# Mutations in an antibody Fv against a MobA-like NTP transferase domain

The starting design was an antibody Fv directed at a MobA-like NTP transferase domain-containing protein from Actinomycetes.

Target: MILAGGRASRMGGVDKAALGLGGRSLLARVTDAVRDARQVVLVGPERPGVRVDVVTREDPPGSGPVAGIGAALPYVTAPVTVVLAADLPFLGWNQVRRLREALERGPEVALAVDDRGRDQLLLAAWRTAALRSRVEALGDLTGVAVRRLLTGVEVDRLALERAPDGPPPWFDCDTEQDLRAAERWT

Starting Fv: VH: QVQLVQSGAEVKKPGSSVKVSCKASGYTSGNDVFHWVRQAPGQGLEWMGEIDLYDGDTDYNQRFKGRVTITADESTSTAYMELSSLRSEDTAVYYCARTFIYGSRQLFIWGQGTLVTVSS VL: DIVMTQTPLSLSVTPGQPASISCRSSQSVQLSKDKSLLHWYLQKPGQSPQLLIYEASKRASGVPDRFSGSGSGTDFTLKISRVEAEDVGVYYCMQYYSGTWTFGQGTKLEIK

Predicted complex (target, then binder):
Amino acid sequence: MILAGGRASRMGGVDKAALGLGGRSLLARVTDAVRDARQVVLVGPERPGVRVDVVTREDPPGSGPVAGIGAALPYVTAPVTVVLAADLPFLGWNQVRRLREALERGPEVALAVDDRGRDQLLLAAWRTAALRSRVEALGDLTGVAVRRLLTGVEVDRLALERAPDGPPPWFDCDTEQDLRAAERWT
Amino acid sequence: QVQLVQSGAEVKKPGSSVKVSCKASGYTSGNDVFHWVRQAPGQGLEWMGEIDLYDGDTDYNQRFKGRVTITADESTSTAYMELSSLRSEDTAVYYCARTFIYGSRQLFIWGQGTLVTVSS
Amino acid sequence: DIVMTQTPLSLSVTPGQPASISCRSSQSVQLSKDKSLLHWYLQKPGQSPQLLIYEASKRASGVPDRFSGSGSGTDFTLKISRVEAEDVGVYYCMQYYSGTWTFGQGTKLEIK
Repeated sequence: MILAGGRASRMGGVDKAALGLGGRSLLARVTDAVRDARQVVLVGPERPGVRVDVVTREDPPGSGPVAGIGAALPYVTAPVTVVLAADLPFLGWNQVRRLREALERGPEVALAVDDRGRDQLLLAAWRTAALRSRVEALGDLTGVAVRRLLTGVEVDRLALERAPDGPPPWFDCDTEQDLRAAERWT
Repeated sequence: QVQLVQSGAEVKKPGSSVKVSCKASGYTSGNDVFHWVRQAPGQGLEWMGEIDLYDGDTDYNQRFKGRVTITADESTSTAYMELSSLRSEDTAVYYCARTFIYGSRQLFIWGQGTLVTVSS
Repeated sequence: DIVMTQTPLSLSVTPGQPASISCRSSQSVQLSKDKSLLHWYLQKPGQSPQLLIYEASKRASGVPDRFSGSGSGTDFTLKISRVEAEDVGVYYCMQYYSGTWTFGQGTKLEIK
């Protein structure tokens, strides 16, 4: 599932997921990383040019990422759910595979860690049953912080591979400054 | 190896504010969550709220809505709890506690407590 | 909020005898088949709370094996197989399943 429903207030209300980077939208780049997924669920407005099997949205719109996950879960049938922000332009297929495979060791979640030790909570692979259980436990999902999904969950933390001097897979484009910085790798 | 050291006891008048600090010494993981819990004399424990040390994201017990503000200074590994519009029933020992944001193996480390007395 | 109800609220025990404290939640705090998000704390006189049991049944580091926890879903029990003088204090159950913490009312343990 890909979370793309937030307003890009740092970019004057422009839809950040539709912004171009190296001739492709940010959303198109993220969907390439999951091109072998059985099902792609987009939380947010539908966009042309990307493979998406389901489009849904939290009610009301803008209720936050956990509410978005809650809106997507009824459509999910696979035992593993990869949860991604839409603003990860340098995420690759192999890194997503690494997260999924980590679940074979027994954890309920595998998530990426940046080079400062900060967990990337929207770059994660979940056992779907565990994700569903946490969403049900939280009740009202409006404005709920993503960290609340992780309470009591067995987590594996992965340092994902990056090319020397290349972009980190956890790089997120939050601002126009981030987008300009990202151009150096395109 | 992590210790939480809280600021000293305070005596306050009704209607004023108090700000209690909680400094973590030792290792911090970048994924720390600080919690505030209070205990009135002879009473049980009451959760007040929490803060993510790194991004400042907070959540509050609705019973304290509008009166509690939790903040953090990542550079000093210090969390703060400010309670405003104090009443005599706010007399309590205020504890901080630290957890990680995830895991069934969460270890809760508690500070020593800070007595706040509210009297006219 | 998930309400935690402890019974009894006070317990007086002869040294060497067993003790049992019950905690019931208003809704399930079970995350998975083998995992409930419930802790037991001991607060000795004049001290901060100390973790005894995590995830309903797992002893914290340094906790004697005379302490045990059991239960799942909504009903949990802390047992002390042989009460010692150092076990005096107030015992709390606490849930963290909902993301907010709620505590039981506490059970005061005293020596006869």

All structures were computed, and each effect reflects a model's assessment of the interface rather than a measurement. HC and LC mark heavy- and light-chain residues, unprefixed residues belong to the target, and numbering is sequential along each chain.

The acidic CDR-H2 loop faced three arginines: HC D52 and HC D55 paired with R118, while HC E50, HC D57 and HC D59 shared R147 and R148. CDR-H3 reached the strand at V155–R157. The light chain covered the helix at S133–A137 and the loop at T151–E154.

## Trial 1: HC G103→K + HC Q106→N + LC S98→T

HC G103 grazed the L150–V155 stretch, HC Q106 had no stable contact, and LC S98 brushed A137 and L138. Predicted affinity increased, and the variant became the baseline.

LC T98 packed against L138, and HC I101 gained contact with L150. Neither new heavy-chain residue engaged the target. Threonine's extra methyl may suit the leucine, though its effect was not isolated.

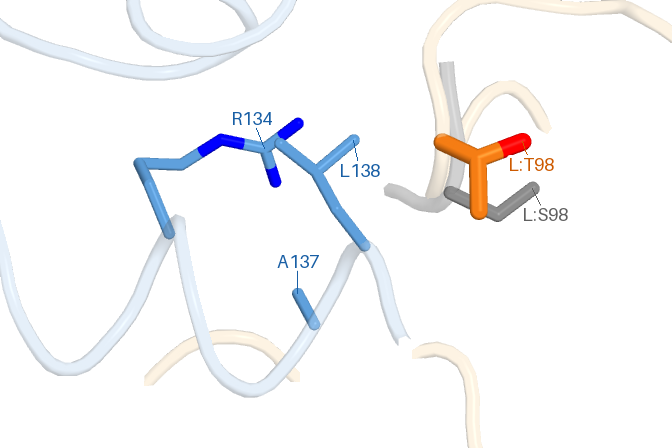
LC S98→T beside R134, A137 and L138, with the old side chain gray, the new one orange and target residues blue. Only one of the repeated predictions is pictured each time, with dashes for its possible hydrogen bonds; the text counts only contacts that most of the models share.

## Trial 2: HC S29→N + HC D55→R + LC K35→S

HC S29 had no lasting contact, HC D55 paired with R118, and LC K35 bonded to E154 and the G152 backbone. The combination was predicted to be harmless, and the baseline stayed.

HC R55 reached L121 and the D119 backbone, while HC N29 and LC S35 lacked partners. HC D52 switched to R147 and framework residue HC E74 took up R118, which may have offset the lost salt bridges.

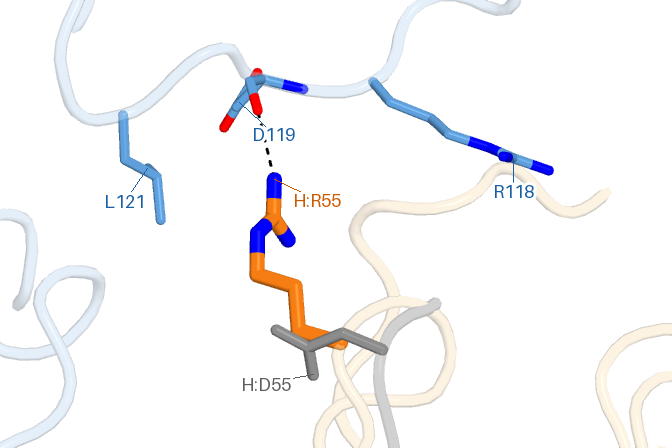
HC D55→R with R118, D119 and L121.

## Trial 3: HC N31→D + HC V33→K + LC T98→D

HC N31 hydrogen-bonded to the G117 and D119 backbones, HC V33 skimmed R147, and LC T98 rested on L138. This variant was predicted to bind far worse and was dropped.

No reliable pose emerged. Like charges near D119 and R147, or a carboxylate against L138, were possible causes.

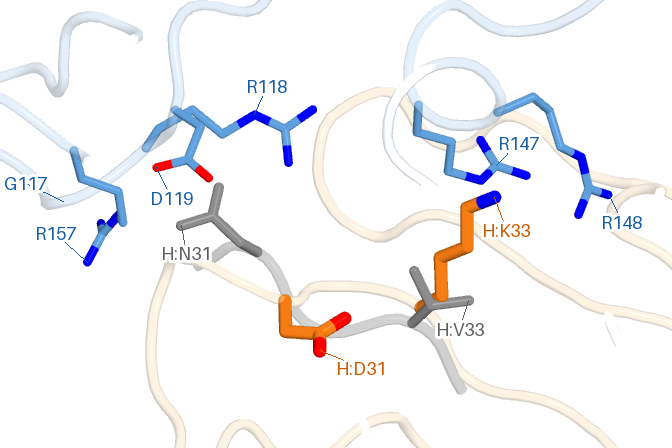
HC N31→D + HC V33→K laid onto the baseline pose, with G117, R118, D119, R147, R148 and R157.

## Trial 4: LC L31→N

LC L31, in CDR-L1, lay against R134 and G152. The mutation was expected to enhance affinity and entered the baseline.

LC N31 hydrogen-bonded to the G152 backbone, suggesting that this site rewarded a polar group. Elsewhere, LC K33 gained contact with E108, and HC E50 lost its bridge to R148.

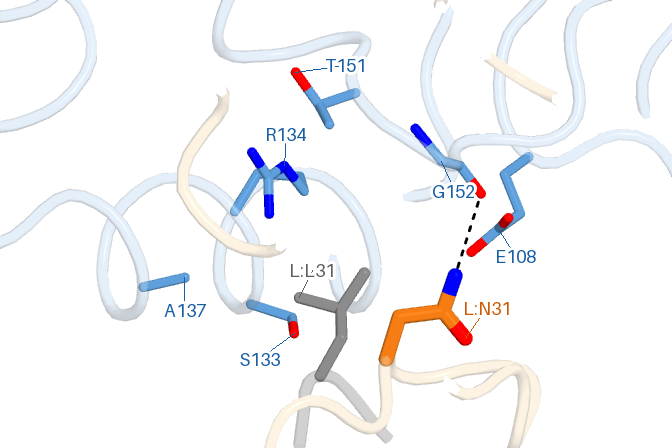
LC L31→N among E108, S133, R134, A137, T151 and G152.

## Trial 5: HC D57→W

HC D57 held R147 through a salt bridge and a backbone hydrogen bond. With tryptophan, predicted affinity decreased, so aspartate stayed.

HC W57 spread over G143, V144, A145 and R148, but the pose shifted, separating HC E50 from R147 and HC D52 from R118. The new packing apparently could not repay the lost charge pairs.

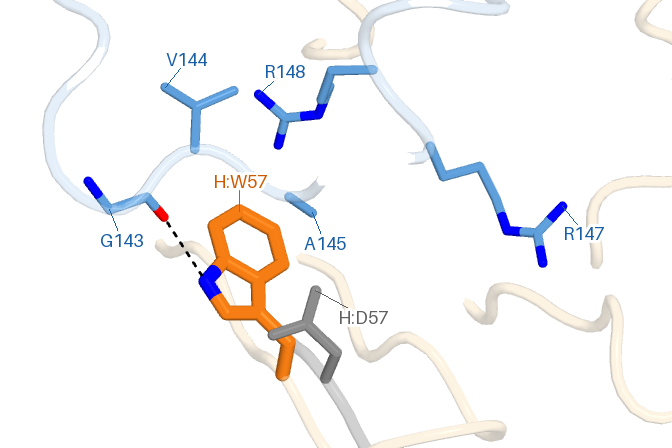
HC D57→W with G143, V144, A145, R147 and R148.

## Trial 6: HC N31→S + LC K33→N + LC T100→P

HC N31 gripped the G117–D119 loop, LC K33 touched E108 and paired with E154, and LC T100 grazed R148. The set was predicted to be very harmful and was discarded.

HC S31 only brushed D119, LC N33 bonded to E108 and G152, and LC P100 had no stable contact. The Fv moved, and R118 lost three heavy-chain partners while gaining HC E74. Serine may have been too short to anchor that loop, although proline could also have distorted CDR-L3.

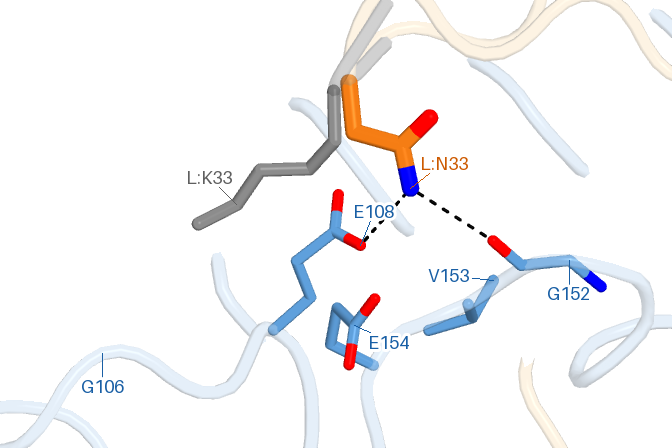
LC K33→N with G106, E108, G152, V153 and E154.

## Trial 7: HC T58→V + LC K33→R + LC Y97→R

HC T58 lightly touched R147, LC K33 met E108 and E154, and LC Y97 contacted R134 and A137. Predicted affinity was essentially unchanged, as was the baseline.

HC V58 remained peripheral. LC R33 traded E154 for the G106 backbone and approached the like-charged R127. LC R97 kept both of tyrosine's contacts, probably because neither required a ring: the bond to R134 used the binder's backbone.

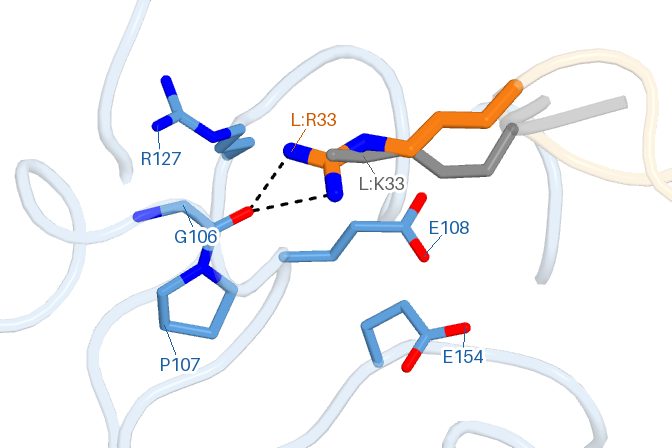
LC K33→R with G106, P107, E108, R127 and E154.

## Trial 8: LC S32→N

LC S32 hydrogen-bonded to E108. Asparagine was predicted to bind about equally well and was not adopted.

It leaned on S133 instead, apparently exchanging one modest contact for another.

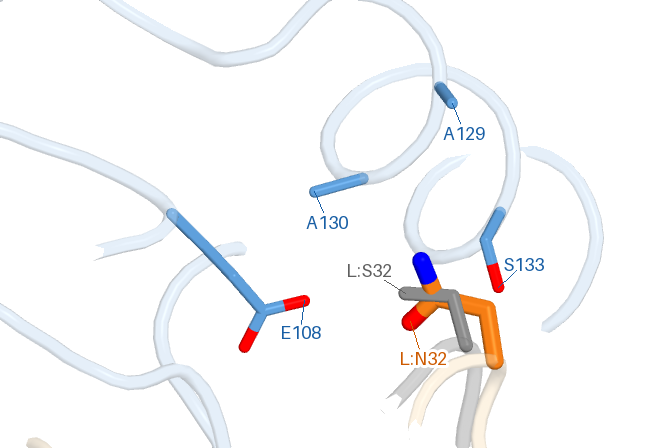
LC S32→N near E108, A129, A130 and S133.

## Trial 9: LC N31→F

LC N31 supplied a hydrogen bond to the G152 backbone. The mutation was expected to reduce affinity, and the baseline was retained.

LC F31 packed against E108, R134 and V153, but its side chain could not hydrogen-bond. LC E55 also came close to E154. The missing polar group and this repulsion may have outweighed the packing.

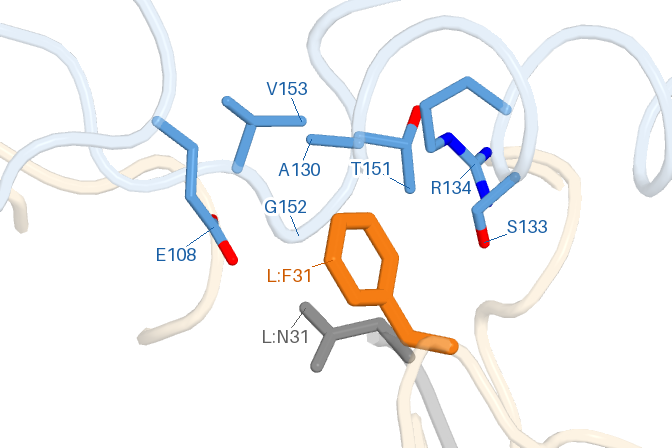
LC N31→F among E108, A130, S133, R134, T151, G152 and V153.

## Trial 10: HC V33→D + LC Y97→F + LC T100→G

HC V33 and LC T100 lay at the fringes of R147 and R148 respectively, while LC Y97 met R134 and A137. Predicted affinity decreased sharply, and nothing was carried forward.

The pose was too uncertain for contacts to explain the loss. As in trial 3, a charge had replaced HC V33, but glycine might also have loosened CDR-L3.

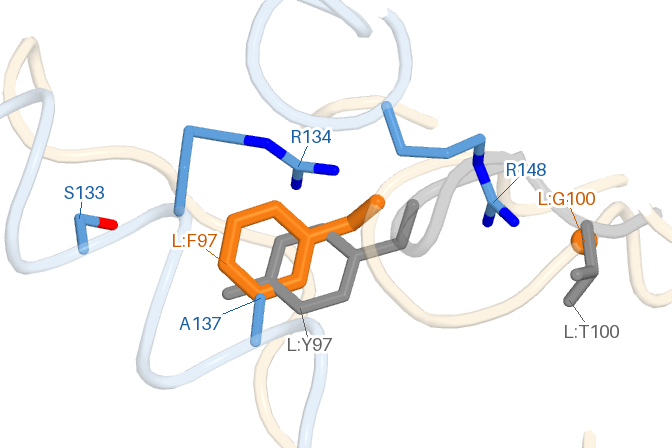
LC Y97→F + LC T100→G with S133, R134, A137 and R148.

## Trial 11: HC V33→L

HC V33, in CDR-H1, made only glancing contact with R147. Leucine was predicted to be harmless, and the baseline kept valine.

The longer side chain packed against R147, but HC D57 lost its backbone bond to that arginine, plausibly cancelling any gain.

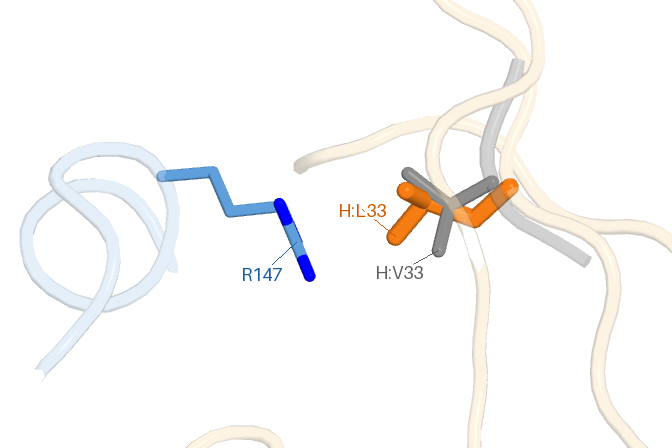
HC V33→L beside R147.

## Trial 12: HC S104→R + HC N106→Q + LC N31→Y

HC S104 and HC N106, in CDR-H3, had no stable contacts, and LC N31 bonded to G152. Together the mutations were predicted to be helpful and formed the new baseline.

HC R104 lay along P107, V155 and D156, forming a salt bridge with D156 and bonds to the backbones of V155 and the like-charged R105. HC Q106 grazed T151 and G152. LC Y31 packed as phenylalanine had, but also hydrogen-bonded to E108. The pose shifted, and HC N31 lost its bonds to the target backbone. The arginine, the tyrosine or both could account for the gain.

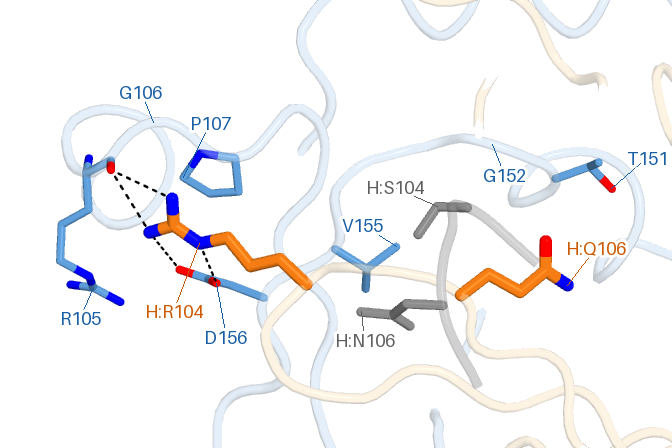
HC S104→R + HC N106→Q, with the old binder laid onto the new pose, near R105, G106, P107, T151, G152, V155 and D156.

## Trial 13: HC E50→W + HC D57→Y + HC R104→H

HC E50 paired with R147 and R148, HC D57 with R147, and HC R104 with D156. A large decrease in predicted affinity followed, and the baseline stood.

HC W50 packed against both arginines, HC Y57 met A145, and HC H104 stayed along E154–D156. All three positions lost their salt bridges, the likely cost even though others formed elsewhere.

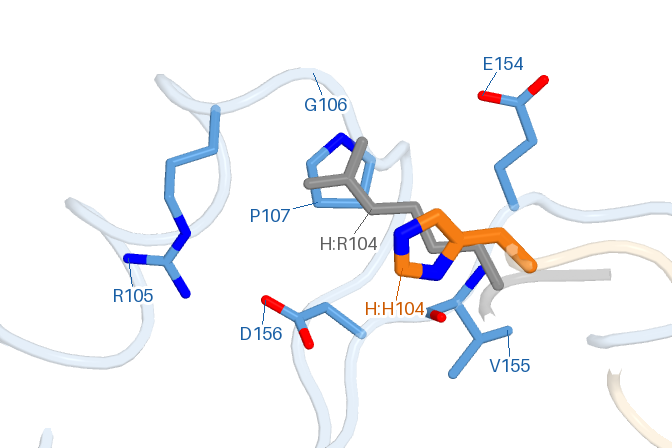
HC R104→H with R105, G106, P107, E154, V155 and D156.

## Trial 14: HC D52→N + HC Y54→H + LC T100→S

HC D52 rested against R147, HC Y54 brushed R118, and LC T100 skimmed R148. The variant was predicted to bind much worse and was set aside.

Both heavy-chain positions kept their contacts, but LC S100 disengaged, LC T98 lost L138, and LC G99 lost its bond to R148. Less negative charge near the arginines may have mattered, though the contacts did not fully explain so large a drop.

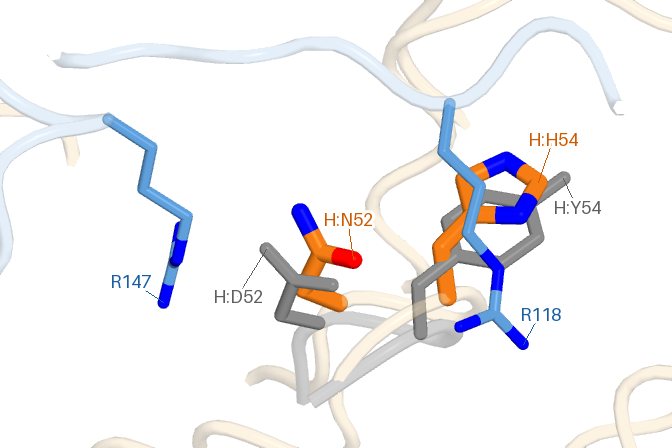
HC D52→N + HC Y54→H with R118 and R147.

## Final design: HC G103→K + HC S104→R + LC L31→Y + LC S98→T

The trial 12 variant ranked highest. It had a confidently modelled interface and was predicted to bind far better than the start.

Final Fv: VH: QVQLVQSGAEVKKPGSSVKVSCKASGYTSGNDVFHWVRQAPGQGLEWMGEIDLYDGDTDYNQRFKGRVTITADESTSTAYMELSSLRSEDTAVYYCARTFIYKRRQLFIWGQGTLVTVSS VL: DIVMTQTPLSLSVTPGQPASISCRSSQSVQYSKDKSLLHWYLQKPGQSPQLLIYEASKRASGVPDRFSGSGSGTDFTLKISRVEAEDVGVYYCMQYYTGTWTFGQGTKLEIK

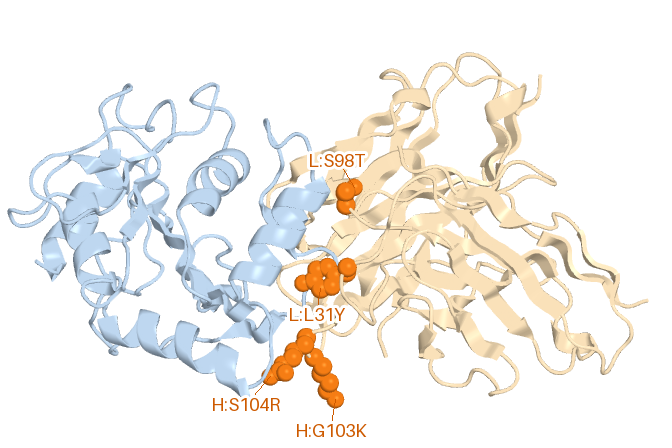
The whole final complex, with the target pale blue, the binder pale orange and side chains that differ from the start as orange spheres.

## What this target wants

The predictions favored acidic side chains facing R147 and R148, supplied by HC E50, HC D57, HC D59 and probably HC D52. At the V155–D156 strand they favored the long, positive HC R104, although it was tested only in combination.

On the light chain, they favored a hydrogen-bonding side chain at LC position 31: asparagine ranked above leucine and phenylalanine, and tyrosine combined a polar bond with packing. LC L37 and LC Y96 covered T151, and LC T98 offered a small packing group to L138.

The modelled results argued against aromatics in place of the central acids, most clearly at HC D57. Less certainly, because these mutations came in groups, they disfavored a charge at HC position 33 and replacement of HC N31 or LC T100.